Q: What is the target, and where is the site?

A: It is a globin domain-containing protein from Trichuris. The site is mostly helical, centred on target Gly60 to Gln72, with the Thr15 to Ser17 loop alongside and Arg53, Glu82 and Glu85 offering charges. Every structure and outcome here is computed, and none is measured in an assay.

Q: The target sequence is: MVSIGVLKDHLSKCTLSMENGGQLFKHIFTANPELRRFYDVEDIDPDDTAKSRNIQQAGGSLLNSITYLVNQYDNERSFKQEIKEQICDFRERGIKLEDARKIKTGIIQFIKSKIGAQWSVKEEKEWELFFKRYYDAMKQHGLE

The starting design, a 78-residue minibinder, is: MSEEELSDEEIEEYVERFLEEEFEDFERELEEEASDEEKRDFIEFLRWLVSQIREKKNERRYYRMLFRTLYFYRIWRR

Folding the sequences together gives this model.
Amino acid sequence: MVSIGVLKDHLSKCTLSMENGGQLFKHIFTANPELRRFYDVEDIDPDDTAKSRNIQQAGGSLLNSITYLVNQYDNERSFKQEIKEQICDFRERGIKLEDARKIKTGIIQFIKSKIGAQWSVKEEKEWELFFKRYYDAMKQHGLE
Amino acid sequence: MSEEELSDEEIEEYVERFLEEEFEDFERELEEEASDEEKRDFIEFLRWLVSQIREKKNERRYYRMLFRTLYFYRIWRR
Repeated sequence: MVSIGVLKDHLSKCTLSMENGGQLFKHIFTANPELRRFYDVEDIDPDDTAKSRNIQQAGGSLLNSITYLVNQYDNERSFKQEIKEQICDFRERGIKLEDARKIKTGIIQFIKSKIGAQWSVKEEKEWELFFKRYYDAMKQHGLE
Repeated sequence: MSEEELSDEEIEEYVERFLEEEFEDFERELEEEASDEEKRDFIEFLRWLVSQIREKKNERRYYRMLFRTLYFYRIWRR
């Protein structure tokens, strides 16, 4: 069982902004540089991608979606509908389930960077449980 | 929002009213506090969402995004 209150508290420190959008993808691309090809920045060092307006916008959108999924975690209809929206975005970019699974590490590292010293293995396990459901739902609703 | 789910039409109506009646004042208030870098970055994200709505591309998705962005800002910015 995921401790949703903990996840919500973490996300309250990850405000929806251009800077946080860029930093989110900086962590994603640092953890898995091969993902840059899906966002047309494969020739840009991960550290420098954070300044790209398109990356900042994509990151803000992703953070918006994750925040919504956490807030609607117990609302099966709303959670499912948002998962389907993310599947559509991933398909448009050519991202398959195998590729999408590589995004988790960077997201968790980004959140950890905002929490700082208060972060522990316990918090990390809560995010791992959230992402297990997240990817299970993507598979269930057709992301290959 | 967690206790009542608004329909897509209700969200769109809220956002249209916000853009018509409140956005300029909201933007001005945030700009007056723009010495805070975090608020500047938030304003830029809002402007981008507004521009997507005004260009009418994938309108429903951007209406939902703007609504959620405002909602989360208000509940986390006591």

Which parts of the binder meet the site?

A: Mainly its second helix, from Asp41 to Trp48, and its third, from Arg64 to Trp76. This is the first working design. Each candidate makes replacements in the current working design and is compared with it.

Q: Does Arg64Leu + Phe72Leu reduce predicted binding?

A: Yes, it reduces it. On the binder's third helix, Arg64 forms a salt bridge with target Glu85, and Phe72 rests against target Thr67 and Asn71. Leucine offers neither the charge nor the broad ring. No reliable bound arrangement emerges, so these explanations are inferences.

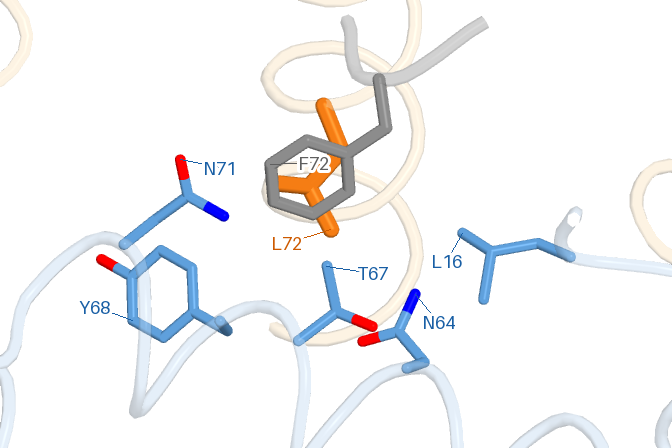
Phe72Leu near target Thr67 and Asn71, with the old side chain gray, the new one orange and target residues blue. Throughout, dashed lines are the polar contacts of just the one model drawn; some don't hold up in repeat predictions, and the text doesn't count them.

Q: How does predicted affinity change with Glu5Asp + Glu44Asp + Trp48Ile?

A: It falls. Originally, loop residue Glu5 hydrogen-bonds to target Ser78, while second-helix Glu44 pairs with target Arg53 and Trp48 packs against and hydrogen-bonds to target Gln57. Shorter acids may not reach, and isoleucine lacks the ring NH, but the new placement is uncertain.

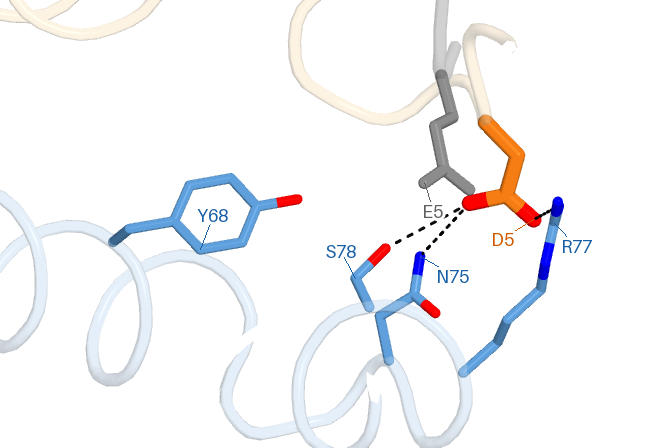
Glu5Asp near target Asn75, Arg77 and Ser78.

Q: Does Glu44Gln + Met65Leu make a stronger predicted partner?

A: No, a weaker one, without a dependable position on the target. Glutamine cannot keep the salt bridge to target Arg53, and branched leucine may fit target Ser61 differently from flexible Met65 on the third helix. Their effects cannot be separated.

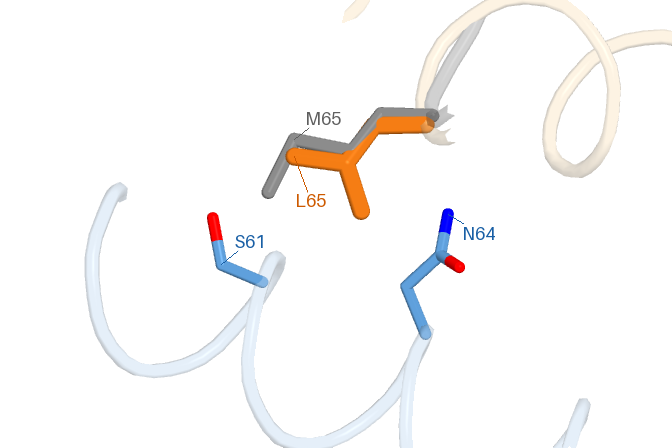
Met65Leu near target Ser61 and Asn64.

Q: Does Glu44Arg + Met65Gln + Phe72Glu reduce predicted binding?

A: Yes, sharply. The binding geometry is unresolved, but arginine would face like-charged target Arg53, and polar side chains replace the hydrophobic ones lying against target Ser61 and Thr67.

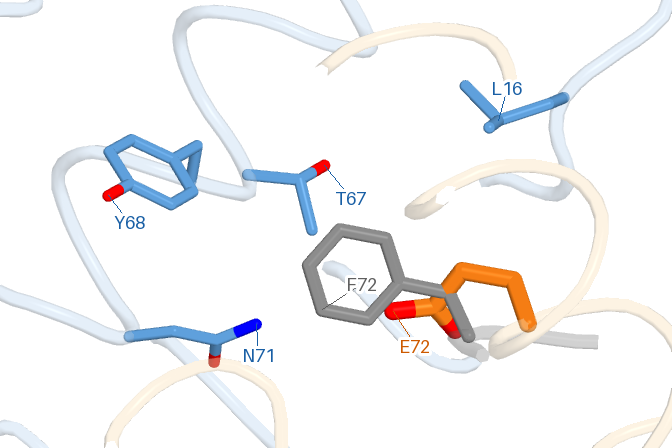
Phe72Glu near target Thr67, Tyr68 and Asn71.

Q: What happens to predicted affinity with Met1Leu + Phe45Ile?

A: It falls steeply, and no convincing complex forms. Binder Met1 has no lasting contact, whereas second-helix Phe45 sits against target Leu16, Ser17, Met18 and Gly60. Isoleucine plausibly fills that space poorly, though it is not tested alone.

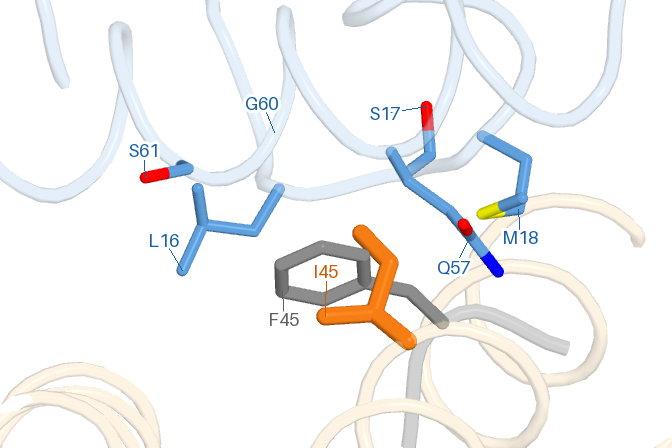
Phe45Ile near target Leu16, Ser17, Met18 and Gly60.

Q: Is Glu5Thr + Asp41Tyr + Arg61Tyr expected to give a stronger partner?

A: No, an equivalent one, so the working design stays. Thr5 keeps the hydrogen bond to target Ser78. Tyr41 removes a negative charge beside target Glu19 and retains the backbone hydrogen bond to target Met18, which needs no particular side chain. Binder position 61 only grazes the target either way.

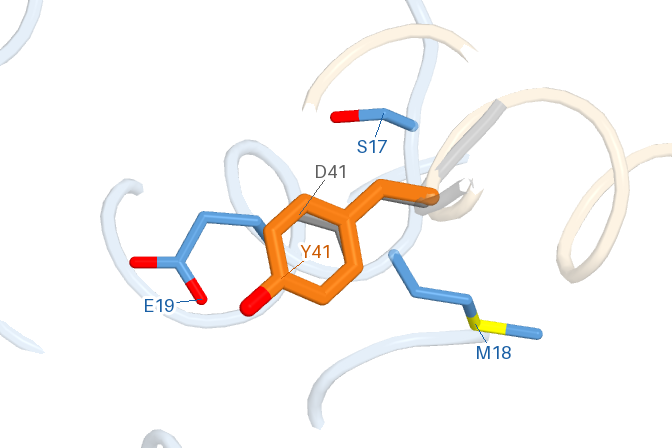
Asp41Tyr near target Ser17, Met18 and Glu19.

Q: Does Glu5Asp + Arg61Val + Phe72Asn reduce predicted binding?

A: Yes, greatly, leaving no trustworthy placement. Binder Arg61 has little contact to lose, and Asp5 may fall short of target Ser78. A likelier cost is small, polar asparagine replacing the ring against target Thr67 and Asn71.

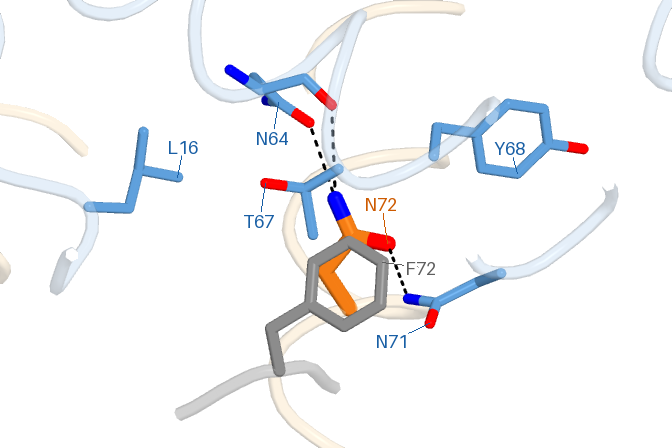
Phe72Asn near target Leu16, Thr67 and Asn71.

Q: Describe the change in predicted affinity from Glu44Tyr + Phe72Ala.

A: It drops a long way. Tyrosine gives up the charge pairing with target Arg53, and alanine's methyl group cannot cover what Phe72 covers. Both may matter, though the complex is too uncertain to tell.

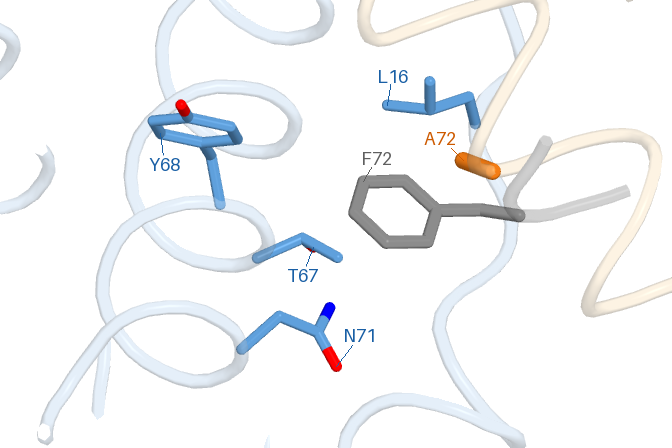
Phe72Ala near target Thr67, Tyr68 and Asn71.

Q: Does Glu44Trp + Arg64Asn + Arg68Ile give a stronger predicted partner?

A: No, a much weaker one, with no settled binding mode. Third-helix Arg68 lies along target Asn64 and Tyr68 and pairs with target Glu82. These neutral replacements forfeit that salt bridge and those to target Arg53 and Glu85.

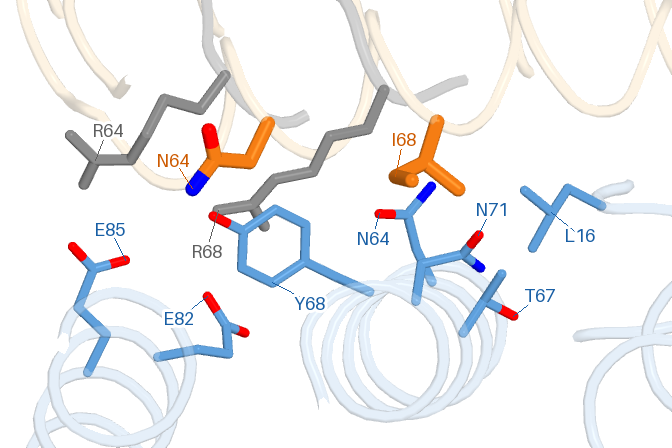
Arg68Ile + Arg64Asn near target Tyr68, Glu82 and Glu85.

Q: Does Phe42Leu + Met65Ile reduce modelled binding?

A: Yes, it does. Binder Phe42 only brushes target Leu16 and Ser17, while Met65 packs against target Ser61. Isoleucine branches close to the backbone and may suit this helical position less well, but no reliable structure confirms it.

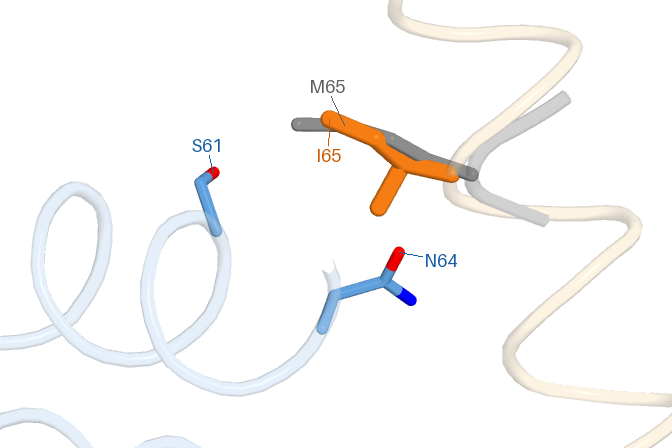
Met65Ile near target Ser61 and Asn64.

Q: How does predicted affinity respond to Phe45His + Trp76Asn?

A: It falls, and the binder's placement becomes doubtful. Histidine puts a smaller, more polar ring beside target Leu16 and Met18. Asparagine probably cannot match the surface that third-helix Trp76 spreads over target Leu11, Ser12 and Thr67.

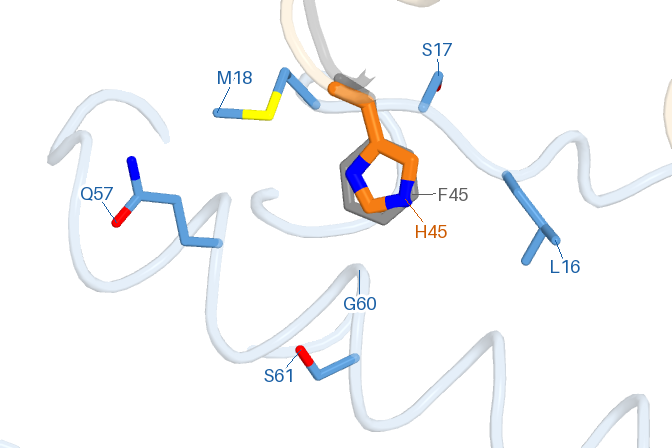
Phe45His near target Leu16, Met18 and Gly60.

Q: Would Phe42Leu + Tyr71Arg + Phe72Leu be a stronger predicted partner?

A: No, a weaker one, with uncertain geometry. Binder Phe42 and Tyr71 have little or no target contact, so suspicion falls on losing the ring against target Thr67 and Asn71. Effects on the binder's own fold remain possible.

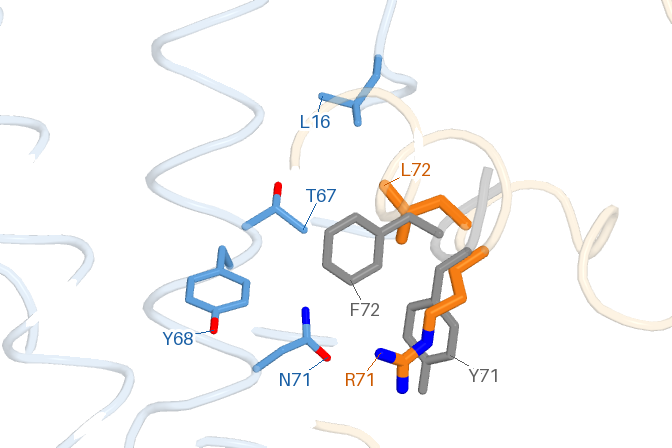
Phe72Leu + Tyr71Arg near target Thr67, Tyr68 and Asn71.

Q: Does Glu38Met + Glu44Asp + Arg61Glu reduce predicted binding?

A: Yes, it lowers it, and no clear arrangement emerges. Binder Glu38 has no steady contact to lose. Asp44 may reach target Arg53 less easily, and Glu61 brings negative charge near target Asp89.

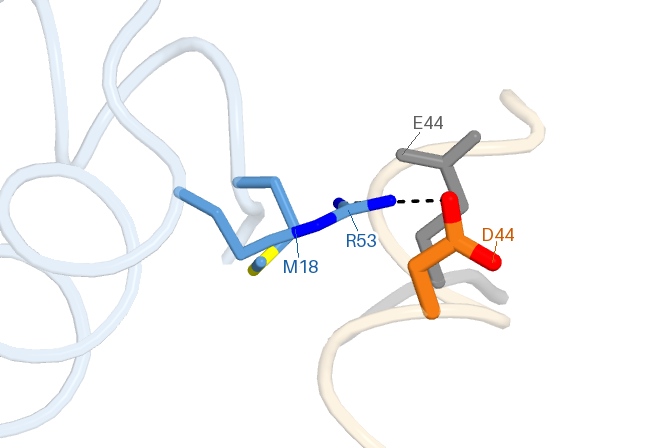
Glu44Asp near target Met18 and Arg53.

Q: Describe the change in predicted affinity from Phe45Tyr + Thr69Ala.

A: It rises greatly, and this becomes the working design. Tyr45 keeps the ring's packing and adds hydrogen bonds to target Asn64 and the backbone of target Gly60. Third-helix Ala69 surrenders threonine's bond to that asparagine and most of its contact with target Leu16.

The tyrosine hydroxyl seems to take over threonine's role, perhaps using room that alanine frees, though neither replacement is tested alone. Binder Trp48 also gains packing on target Met18, while Asp41 loses its contacts.

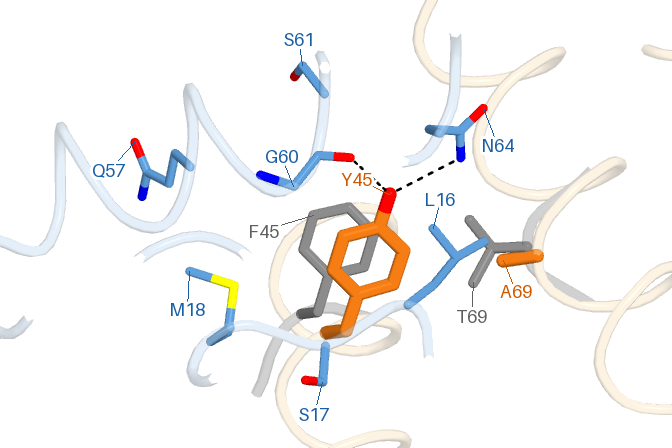
Phe45Tyr + Thr69Ala near target Leu16, Met18, Gly60 and Asn64.

Q: Does Glu3Ile + Lys57Pro + Tyr73Trp make a stronger predicted partner?

A: Yes, a stronger one, and all three carry forward. Loop residue Ile3 packs against target Tyr68, which glutamate only skims. Third-helix Trp73 reaches target Thr15, where tyrosine has no steady contact. Added nonpolar contact may explain the gain. Pro57, like lysine, stays off the target, so any loop stiffening would act indirectly.

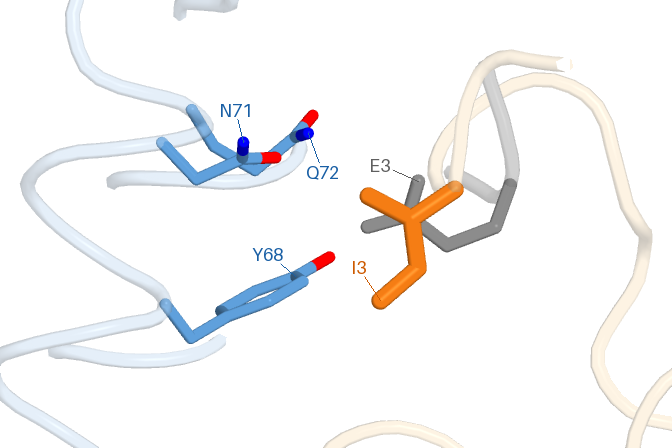
Glu3Ile near target Tyr68, Asn71 and Gln72.

Q: Does Ile3Lys + Trp48Leu reduce predicted binding?

A: Yes, severely. Lys3 loses the packing on target Tyr68. Leu48 still touches target Met18 and Gln57, but presumably covers less than tryptophan. Binder Glu38 and Trp73 also stop packing against target Thr15, suggesting a wider shift.

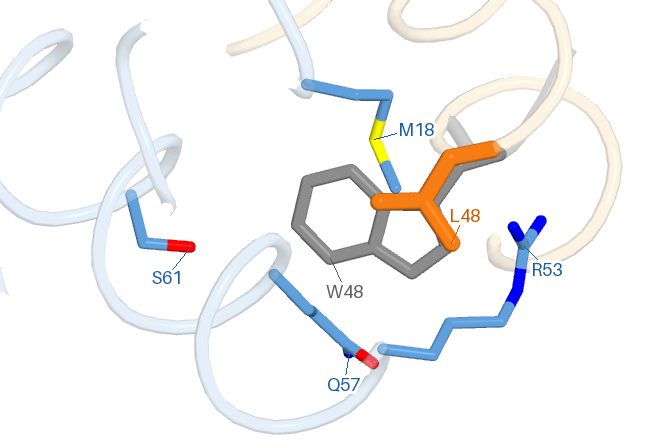
Trp48Leu near target Met18 and Gln57.

Q: What does Glu12Arg + Asp41Gly + Met65Leu do to predicted affinity?

A: It holds steady, and the working design is unchanged. Binder position 12 stays clear of the target. Gly41 trades contact with like-charged target Glu19 for a backbone hydrogen bond to target Met18. Leu65 loses target Ser61 but keeps its packing and backbone bond with target Asn64. Gains and losses may cancel.

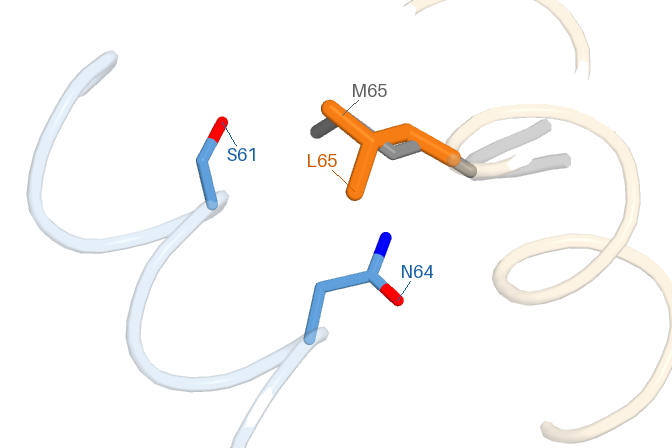
Met65Leu near target Ser61 and Asn64.

Q: Is Glu38Ser + Glu44Asp + Arg68Glu predicted to be a stronger partner?

A: No, a far weaker one. Ser38 loses the hydrogen bond and packing that second-helix Glu38 now has with target Thr15. Binder position 44 makes only glancing contact before and after. Glu68 still touches target Asn64 and Tyr68 but cannot pair with target Glu82, and binder Arg64 loses its bridge to target Glu85. Charge reversal beside these acids is a likely cost.

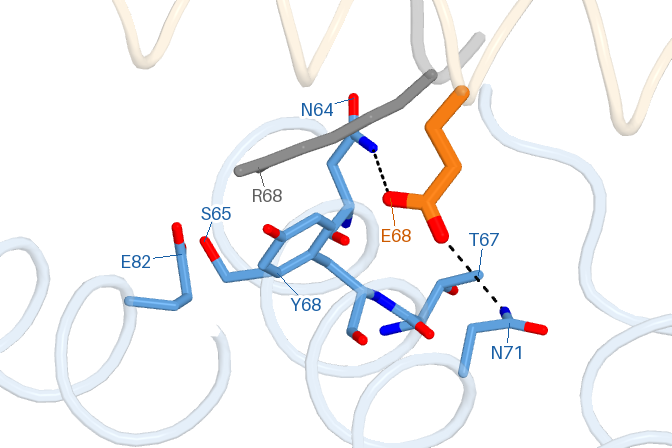
Arg68Glu near target Asn64, Tyr68 and Glu82.

Q: Does Trp48Leu + Arg68Met + Ala69Ile reduce predicted binding?

A: Yes, heavily, and no credible complex remains. Leucine shrinks the side chain against target Met18 and Gln57, methionine cannot form a salt bridge with target Glu82, and isoleucine may crowd the spot where binder Tyr45 meets target Asn64.

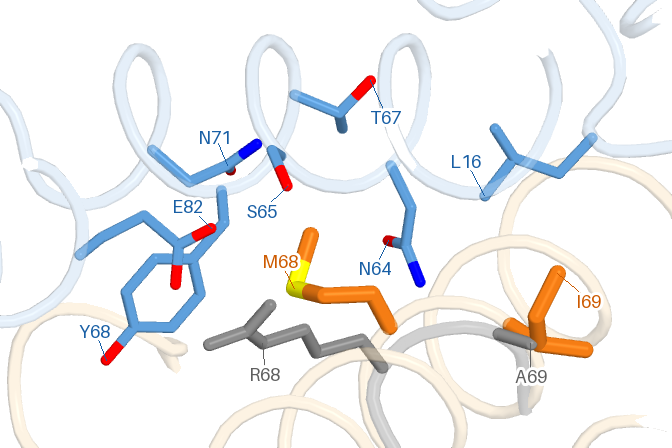
Arg68Met + Ala69Ile near target Leu16, Asn64 and Glu82.

Q: Which design is best overall?

A: The one carrying Glu3Ile + Phe45Tyr + Lys57Pro + Thr69Ala + Tyr73Trp. Its predicted binding is far better than the starting design's, and its interface is modelled with confidence.

Its sequence is: MSIEELSDEEIEEYVERFLEEEFEDFERELEEEASDEEKRDFIEYLRWLVSQIREKPNERRYYRMLFRALYFWRIWRR

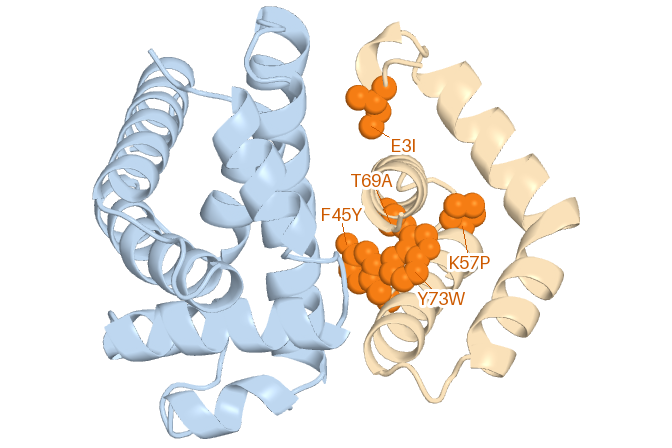
The whole final complex, with the target pale blue, the binder pale orange and side chains differing from the start as orange spheres.

Q: What does this target want from a binder?

A: The predictions favor a tyrosine at binder position 45, packing against target Leu16 to Met18 and hydrogen-bonding to target Gly60 and Asn64, together with a small residue at 69. They favor large aromatics at binder 48, 72 and 76, covering target Met18, Gln57, Thr67, Asn71 and Leu11, and arginines at binder 64 and 68 for target Glu85 and Glu82. Binder Ile3 and Trp73 extend the packing to target Tyr68 and Thr15, with Glu38 also bonding to the latter.

Binder position 41 appears tolerant, and 65 can take leucine in at least one combination. Because replacements come in groups, individual roles remain inferences, but the predictions argue against shrinking the interface aromatics, putting lysine at binder 3, or removing the positive charges that face the target's glutamates.